# A minibinder against a homing nuclease

The target is a homing nuclease, with this sequence: MKEMWLKLDNNYSVSNLGRVKSFLKNSGGNILKQSTDNYGYKRVGIKGQDGKWKIVQVHRLVAKLFCDGQFEGAVVNHLDEDKSNNNFLNLKWCTLKENNNYGTAIERMRNKKSQPIYSLNPINGEVTFYKSMTEAEKQGYHSGHISACCKGKQRTHKGLSWHKI

The starting binder has this sequence: MSFVELVEEFLREFFSGPLKEAEFEIEGEGGKKARISIRKSKDGKVERIKLSTSSVSEEEKRELLELVKRWFRKFLPEQ

Predicted complex (target, then binder):
Amino acid sequence: MKEMWLKLDNNYSVSNLGRVKSFLKNSGGNILKQSTDNYGYKRVGIKGQDGKWKIVQVHRLVAKLFCDGQFEGAVVNHLDEDKSNNNFLNLKWCTLKENNNYGTAIERMRNKKSQPIYSLNPINGEVTFYKSMTEAEKQGYHSGHISACCKGKQRTHKGLSWHKI
Amino acid sequence: MSFVELVEEFLREFFSGPLKEAEFEIEGEGGKKARISIRKSKDGKVERIKLSTSSVSEEEKRELLELVKRWFRKFLPEQ
Repeated sequence: MKEMWLKLDNNYSVSNLGRVKSFLKNSGGNILKQSTDNYGYKRVGIKGQDGKWKIVQVHRLVAKLFCDGQFEGAVVNHLDEDKSNNNFLNLKWCTLKENNNYGTAIERMRNKKSQPIYSLNPINGEVTFYKSMTEAEKQGYHSGHISACCKGKQRTHKGLSWHKI
Repeated sequence: MSFVELVEEFLREFFSGPLKEAEFEIEGEGGKKARISIRKSKDGKVERIKLSTSSVSEEEKRELLELVKRWFRKFLPEQ
């Protein structure tokens, strides 16, 4: 993707790839070093029009200039869950609730349910292998209980012992 | 050939063939039996194997379990 620059103000430009350039020291500009806040977001120091320095989040600058859909109270979501990836195609204006639930909940659910497992019937010795907990759920079993069995926190679920492959 | 080896030949035949689902009952000497039910996806990856046995030794049960684990791992979908 070709890097494109838009002016933030007379002193700064922001790229579609998440870089910030300052023109305070020379007309050719200098790429600003970025730091990481306590929540994992990239940030830069910007000298405001009032002459005062402030710390701003890079993903918000990129979204402001390159992303449609900003509204009052909106936050910016990293669609791939990588807070260092400030490419504008990875950014979306959303509600705080949407941001907190997006992608992370889906990824956790998918990872949990993708684990291959098997059951043992202690009465008849029958063993059943499932490619995933999702496959076992199709047969009426509960993945939370299966996981507890695999971790040794529960002995059986629906009369079966459950094990990791 | 041993009973475990006989069961492996049926697994090899199923996974090399076109069937998506099958149930085998394999009988060996001394009334040994293994019943295997297998389902695989349209791309040949395993979804489920069910194994039950009768009249086999505890050592043979363990060997059969490890055999089925090995075949199951071989044909698991990529993550």

Every structure and every change in binding described here is a computed prediction, not a measurement.

## Strand 3 and the nearby loops

The first variant makes three replacements in the starting binder, our initial baseline: R39K, V46E and I49M. R39 in strand 2 grazes target E135, and loop residue V46 grazes target K131. I49 in strand 3 lies against target F129 and shares a backbone hydrogen bond with it. Assuming the binder acquires all three, the complex is predicted to be less stable. No reliable bound arrangement emerges, so I cannot say which contact suffers or which replacement is responsible.

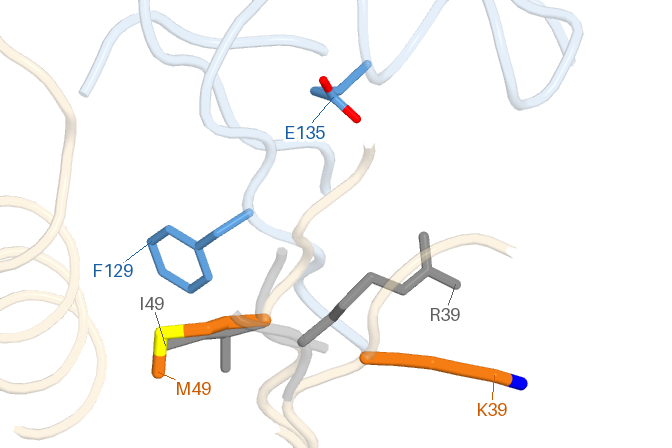
I49M and R39K near target F129 and E135, with old side chains in gray, new ones in orange and target residues in blue. These views use one predicted model apiece and draw its polar contacts as dashes; the text follows the consensus of the predictions, so the two can differ.

D43K reverses the charge of a binder loop residue that has no lasting contact with the target. Compared with the baseline, this variant shows essentially no change in predicted affinity. The lysine finds no steady partner either, which probably explains why either charge will do. The baseline stays.

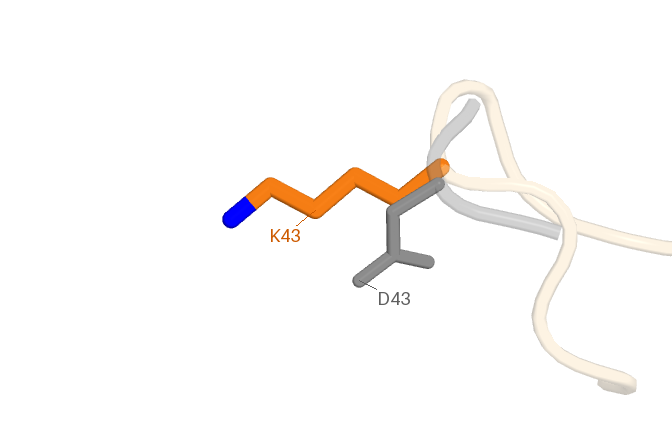
D43K, with no target residue near enough to draw.

P77M replaces a proline in the loop after the binder's helix 2, where it brushes target K131. If I had to sum up the prediction in a word, it would be neutral. M77 makes a backbone hydrogen bond to target K92 and rests on target Y102, while binder K74 meets target L89. These partners lie outside the original site, and since they bring no computed advantage, the replacement is set aside.

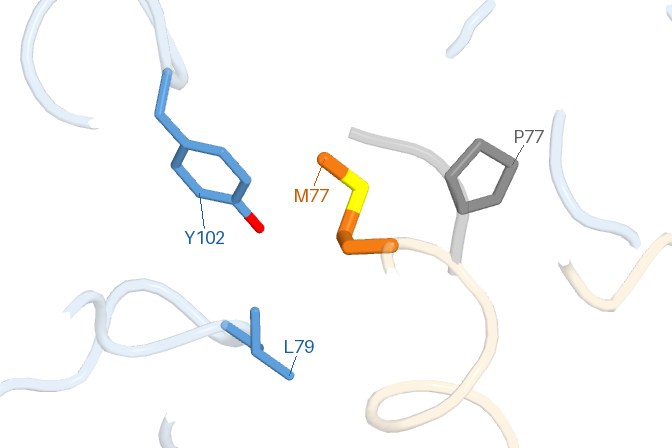
P77M near target L79 and Y102, with the old binder superimposed on the new pose.

R48F and L51P both fall in strand 3. R48 lies across target T128 and Y130, and the backbone of L51 hydrogen-bonds to that of target V127. The predicted binding outcome, against the baseline, is a loss, and the binder cannot be placed with confidence. Proline lacks an amide hydrogen and fits poorly in a paired strand, so it is a natural suspect, although losing the arginine may matter too.

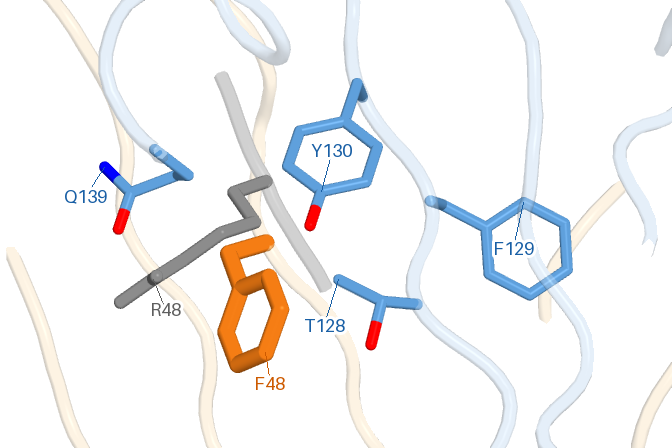
R48F superimposed on the earlier pose, beside target T128, F129, Y130 and Q139.

The next variant combines L51A, at that same backbone link to target V127, with L76F, in a loop where the leucine sits against target P116 and K131. Predicted binding worsens, and there is no trustworthy pose to inspect. Alanine can still make backbone hydrogen bonds but favors strands less than leucine does, and phenylalanine may be too bulky for the loop's niche. Either could account for the result.

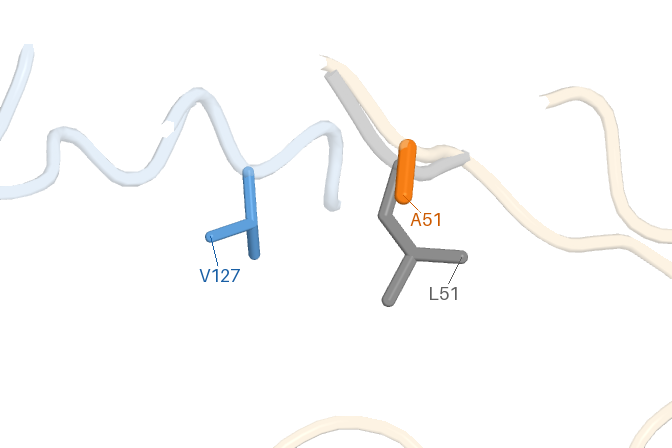
L51A superimposed on the earlier pose, next to target V127.

## Helix 2, the tail and the side chains of strand 3

F72L and R73I change neighbors in helix 2. The F72 ring nestles among target F129, Y130, K131 and I165, and R73 also leans on target I165. In the model, the pair renders the binder less sticky toward the target, with no well-defined complex. I suspect leucine cannot cover the surface that the ring does, but its effect cannot be separated from that of R73I.

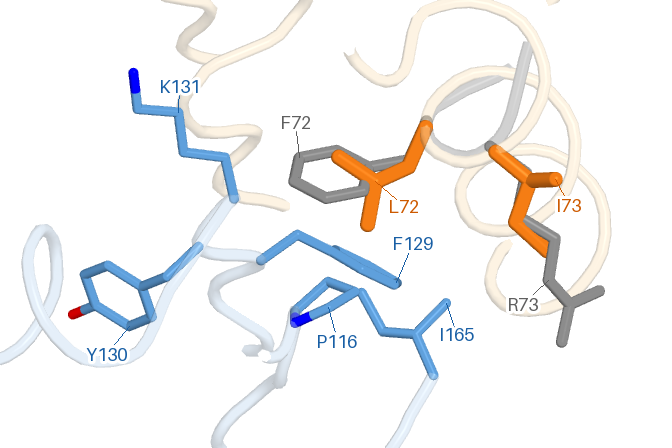
F72L and R73I superimposed on the earlier pose, among target P116, F129, Y130, K131 and I165.

K50R alters a strand 3 lysine that lies against target E126 and T128, while Q79I replaces the binder's terminal glutamine, which hydrogen-bonds to target S114. With both in place, the complex is expected to be about as stable as before. R50 keeps the packing and adds a salt bridge to target E126 and a hydrogen bond to target T128, whereas I79 has no persistent partner. The effects may cancel, or both may be small. Neither replacement is kept.

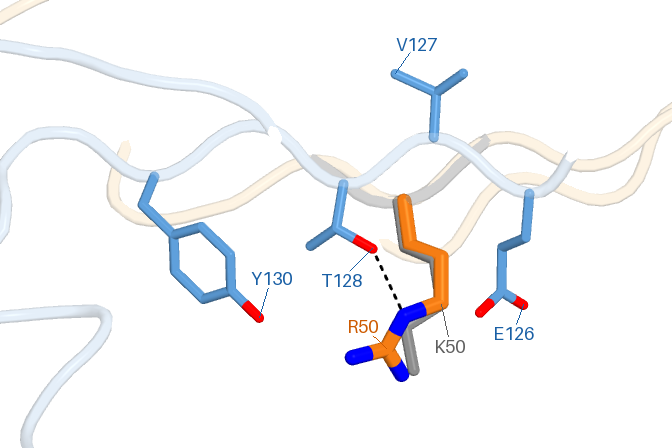
K50R beside target E126, V127, T128 and Y130.

I49V trims one carbon from the strand 3 residue that pairs with and rests on target F129. Relative to the baseline, the binder shows no real change in computed affinity. Valine preserves both the backbone hydrogen bond and the packing, as one might expect of another branched, strand-friendly side chain. The baseline retains isoleucine.

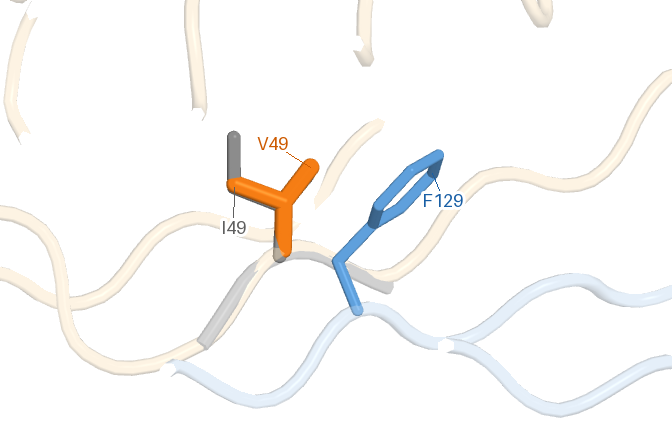
I49V against target F129.

V46Q changes the loop valine that skims target K131, and R48M changes the strand 3 arginine lying over target T128 and Y130. In a word, the prediction is worse. The model offers no dependable pose. Both variants that remove R48 have now lost ground, which hints that a hydrophobic side chain cannot stand in for it, but each carries a second replacement.

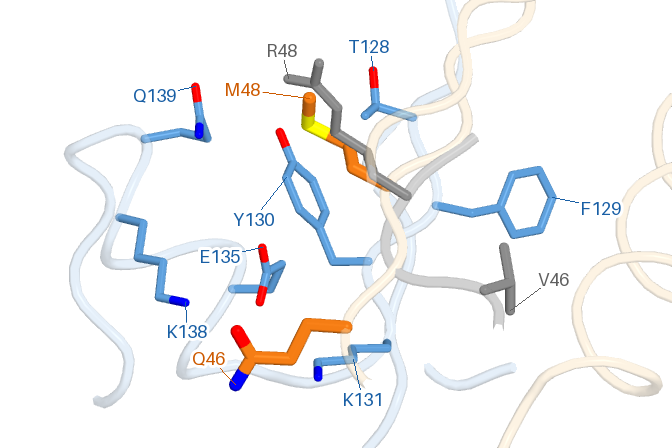
R48M and V46Q superimposed on the earlier pose, near target residues including T128, Y130, K131 and E135.

Q79M changes only the binder's terminal residue, the hydrogen-bonding partner of target S114. Set against the baseline, the predicted outcome is a wash. Methionine makes only glancing contact with that serine, so the hydrogen bond seems to be worth little, as is common at an exposed chain end. The starting design remains the baseline.

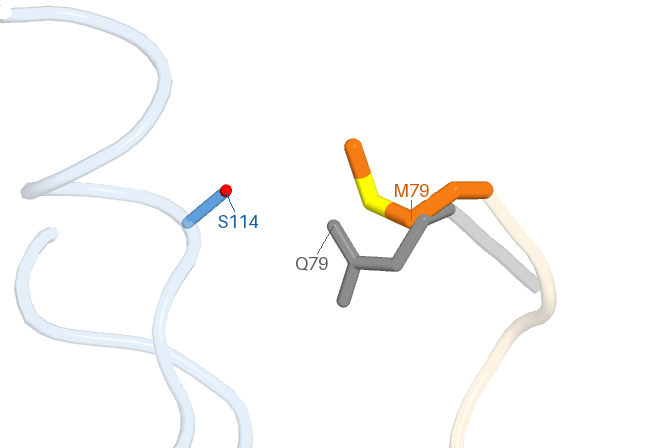
Q79M next to target S114.

## Strand 1 and the surroundings of target F129

E25K, D43K and I49L come together. Neither E25 in strand 1 nor D43 in its loop touches the target consistently, while I49 is the strand partner of target F129. Predicted binding improves, and all three enter the baseline. L49 keeps the backbone bond and the packing, the lysines find no steady partners, and the pose shifts, with binder K50 coming off target T128. D43K was neutral alone, so leucine's shape or the more positive overall charge may be helping, but no single replacement can take the credit.

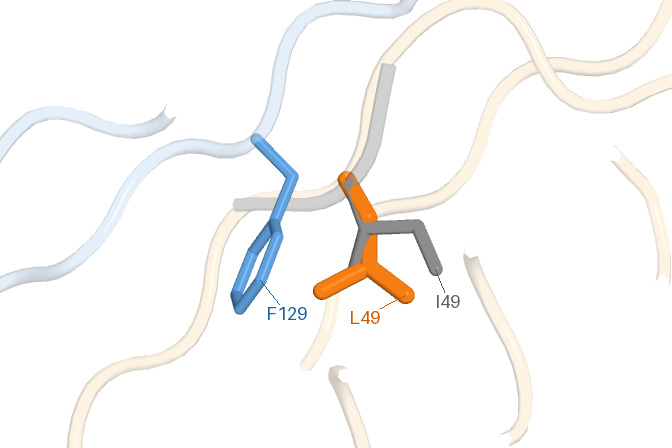
I49L against target F129.

L65A shortens a helix 2 leucine that covers target V127 and F129. This leaves the modelled binder far less sticky toward the target, with no convincing bound position. Because the replacement comes alone, the loss belongs to this site. Alanine probably leaves a gap in the hydrophobic packing, against the target, within the binder or both.

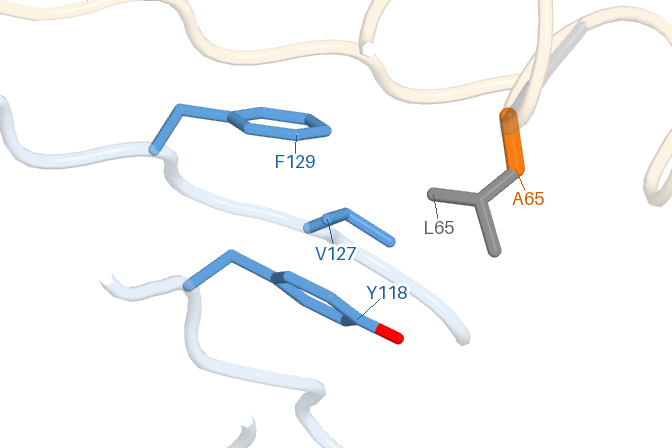
L65A superimposed on the earlier pose, facing target Y118, V127 and F129.

F24K puts a charged side chain in place of a strand 1 phenylalanine that has no regular contact with the target. Once the binder acquires it, the complex is predicted to be far more stable, and this becomes the baseline. K24 has no steady target partner either. The pose shifts, and binder L65 loses touch with target V127. The contacts do not explain the gain, though an indirect effect through the binder's fold or charge is possible.

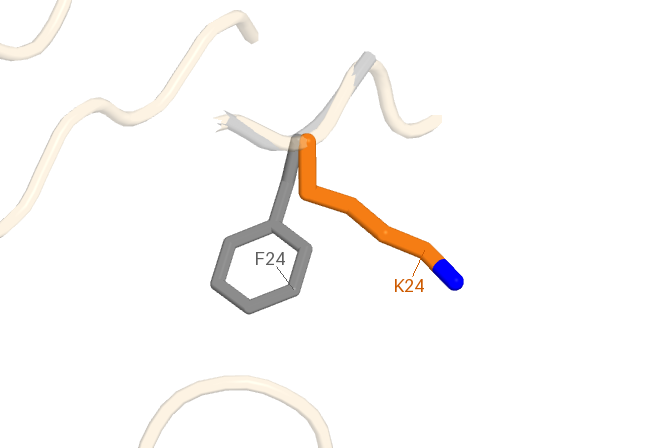
F24K, with no target residue within drawing distance.

## The tail and the region around target K131

Q79M returns on the new baseline, where the terminal glutamine only brushes target S114. In comparison, the binder carrying methionine shows about the same predicted affinity. M79 touches the serine just as lightly, and binder K50 regains target T128. Again the chain end appears to matter little, and the glutamine stays.

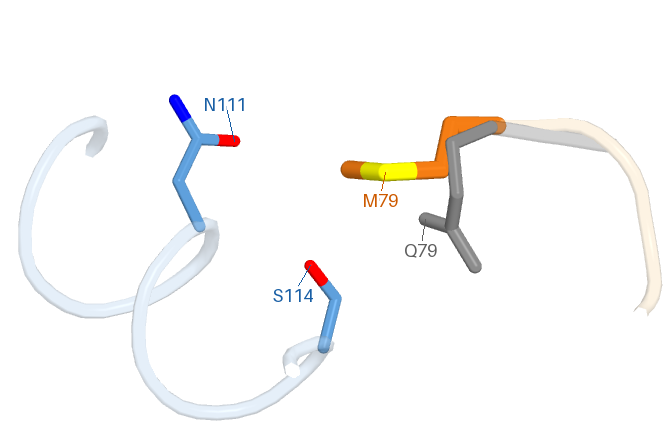
Q79M near target N111 and S114.

F72M replaces the helix 2 ring seated among target F129, Y130, K131 and I165, and L76I reshapes the loop leucine touching target P116 and K131. My short summary of this prediction is much worse. M72 reaches only target F129 and I165, I76 keeps only target P116, and binder P77 also loses target K131. That lysine is thus stripped of much of its packing. The ring and the leucine probably fit around its long aliphatic stem in a way their substitutes cannot, though their separate shares are unknown.

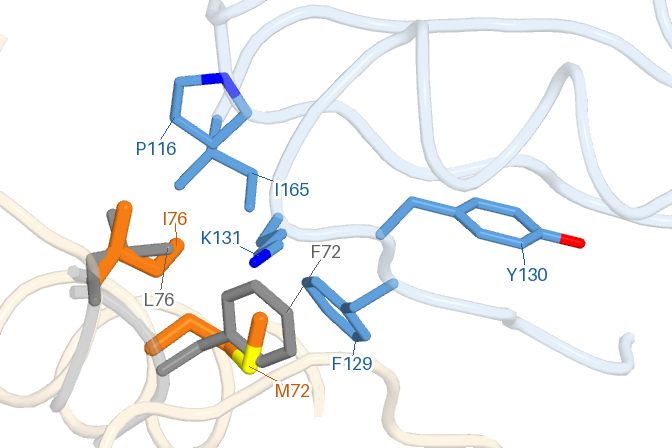
F72M and L76I among target P116, F129, Y130, K131 and I165.

E47V removes an acid from strand 3. E47 pairs through its backbone with target K131 and lies against it, but also sits near the like charge of target E135. Against the baseline, the computed outcome is a large loss. The strand slips by two residues: V47 now pairs with target F129, displacing binder L49, while binder K45 pairs with target K131 and touches target E135. Binder R48 loses its packing on target Y130 and a hydrogen bond to target Q139. I infer that the acid helps set the strand's register, and that this outweighs any repulsion.

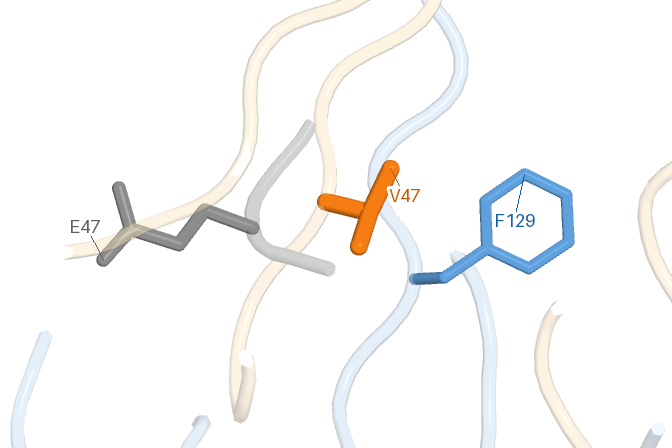
E47V near target F129, with the old binder superimposed on the new pose.

V68N and L76E make two hydrophobic positions polar. V68 in helix 2 touches target F129, and L76 in the following loop touches target P116 and K131. Predicted binding worsens sharply, and no pose is reliable. Burying an amide or a carboxylate means stripping away its water, a cost that the nearby target lysine apparently does not repay. Either replacement could dominate.

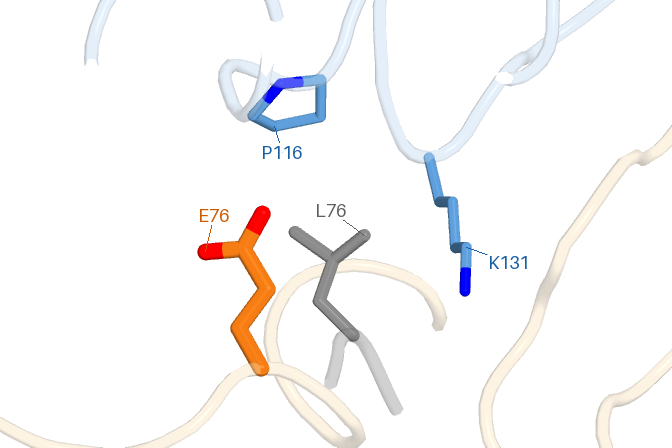
L76E beside target P116 and K131.

E47D shortens the strand 3 acid paired with target K131, and L65F enlarges the helix 2 leucine, which in this baseline touches target Y118 and F129. Together they make the binder stickier in the prediction, and both are kept. D47 retains its backbone bond and packing and adds a salt bridge to target K131, though it remains near target E135. F65 spans target Y118, V127 and F129. Binder R48 leaves target T128, forms a salt bridge with target E135 and trades its hydrogen bond to target Q139 for packing, while binder K69 leaves target Y118. Better charge pairing and fuller hydrophobic cover both fit the earlier losses with E47V and L65A, but this variant does not separate them.

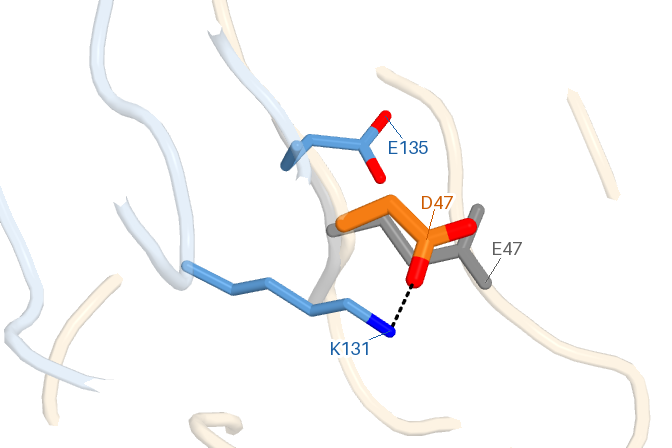
E47D beside target K131 and E135.

## The interface as a whole

The best design carries F24K, E25K, D43K, E47D, I49L and L65F, and is predicted to bind far better than the start, with a confidently modelled interface.

Its sequence is: MSFVELVEEFLREFFSGPLKEAEKKIEGEGGKKARISIRKSKKGKVDRLKLSTSSVSEEEKRELFELVKRWFRKFLPEQ

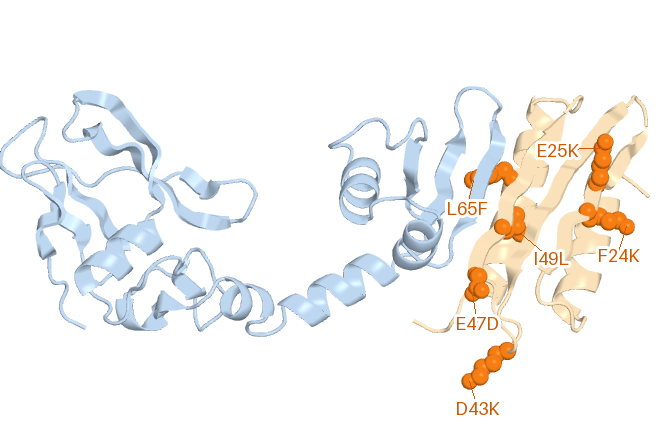
The final complex, with the target in pale blue, the binder in pale orange and side chains that differ from the start as orange spheres.

The predictions favor a binder strand that pairs with the target's backbone, with binder positions 47, 49 and 51 opposite target K131, F129 and V127. Along that strand they favor an acid at 47, an arginine at 48 within reach of target Y130 and E135, a branched aliphatic residue at 49 and leucine at 51.

Beside the strand, they favor hydrophobic cover over target F129 and the stem of target K131. The binder supplies this with a large nonpolar residue at 65, valine at 68, phenylalanine at 72 and leucine at 76. Binder positions 43, 77 and 79 tolerate the replacements tried, and lysine is strongly preferred to phenylalanine at 24, for reasons the contacts do not reveal.

The clearest things to avoid are a small side chain at binder position 65 and valine in place of the acid at 47. On the less direct evidence of combined replacements, the predictions also disfavor proline in the pairing strand, loss of the arginine at 48 or the ring at 72, and polar side chains at 68 and 76.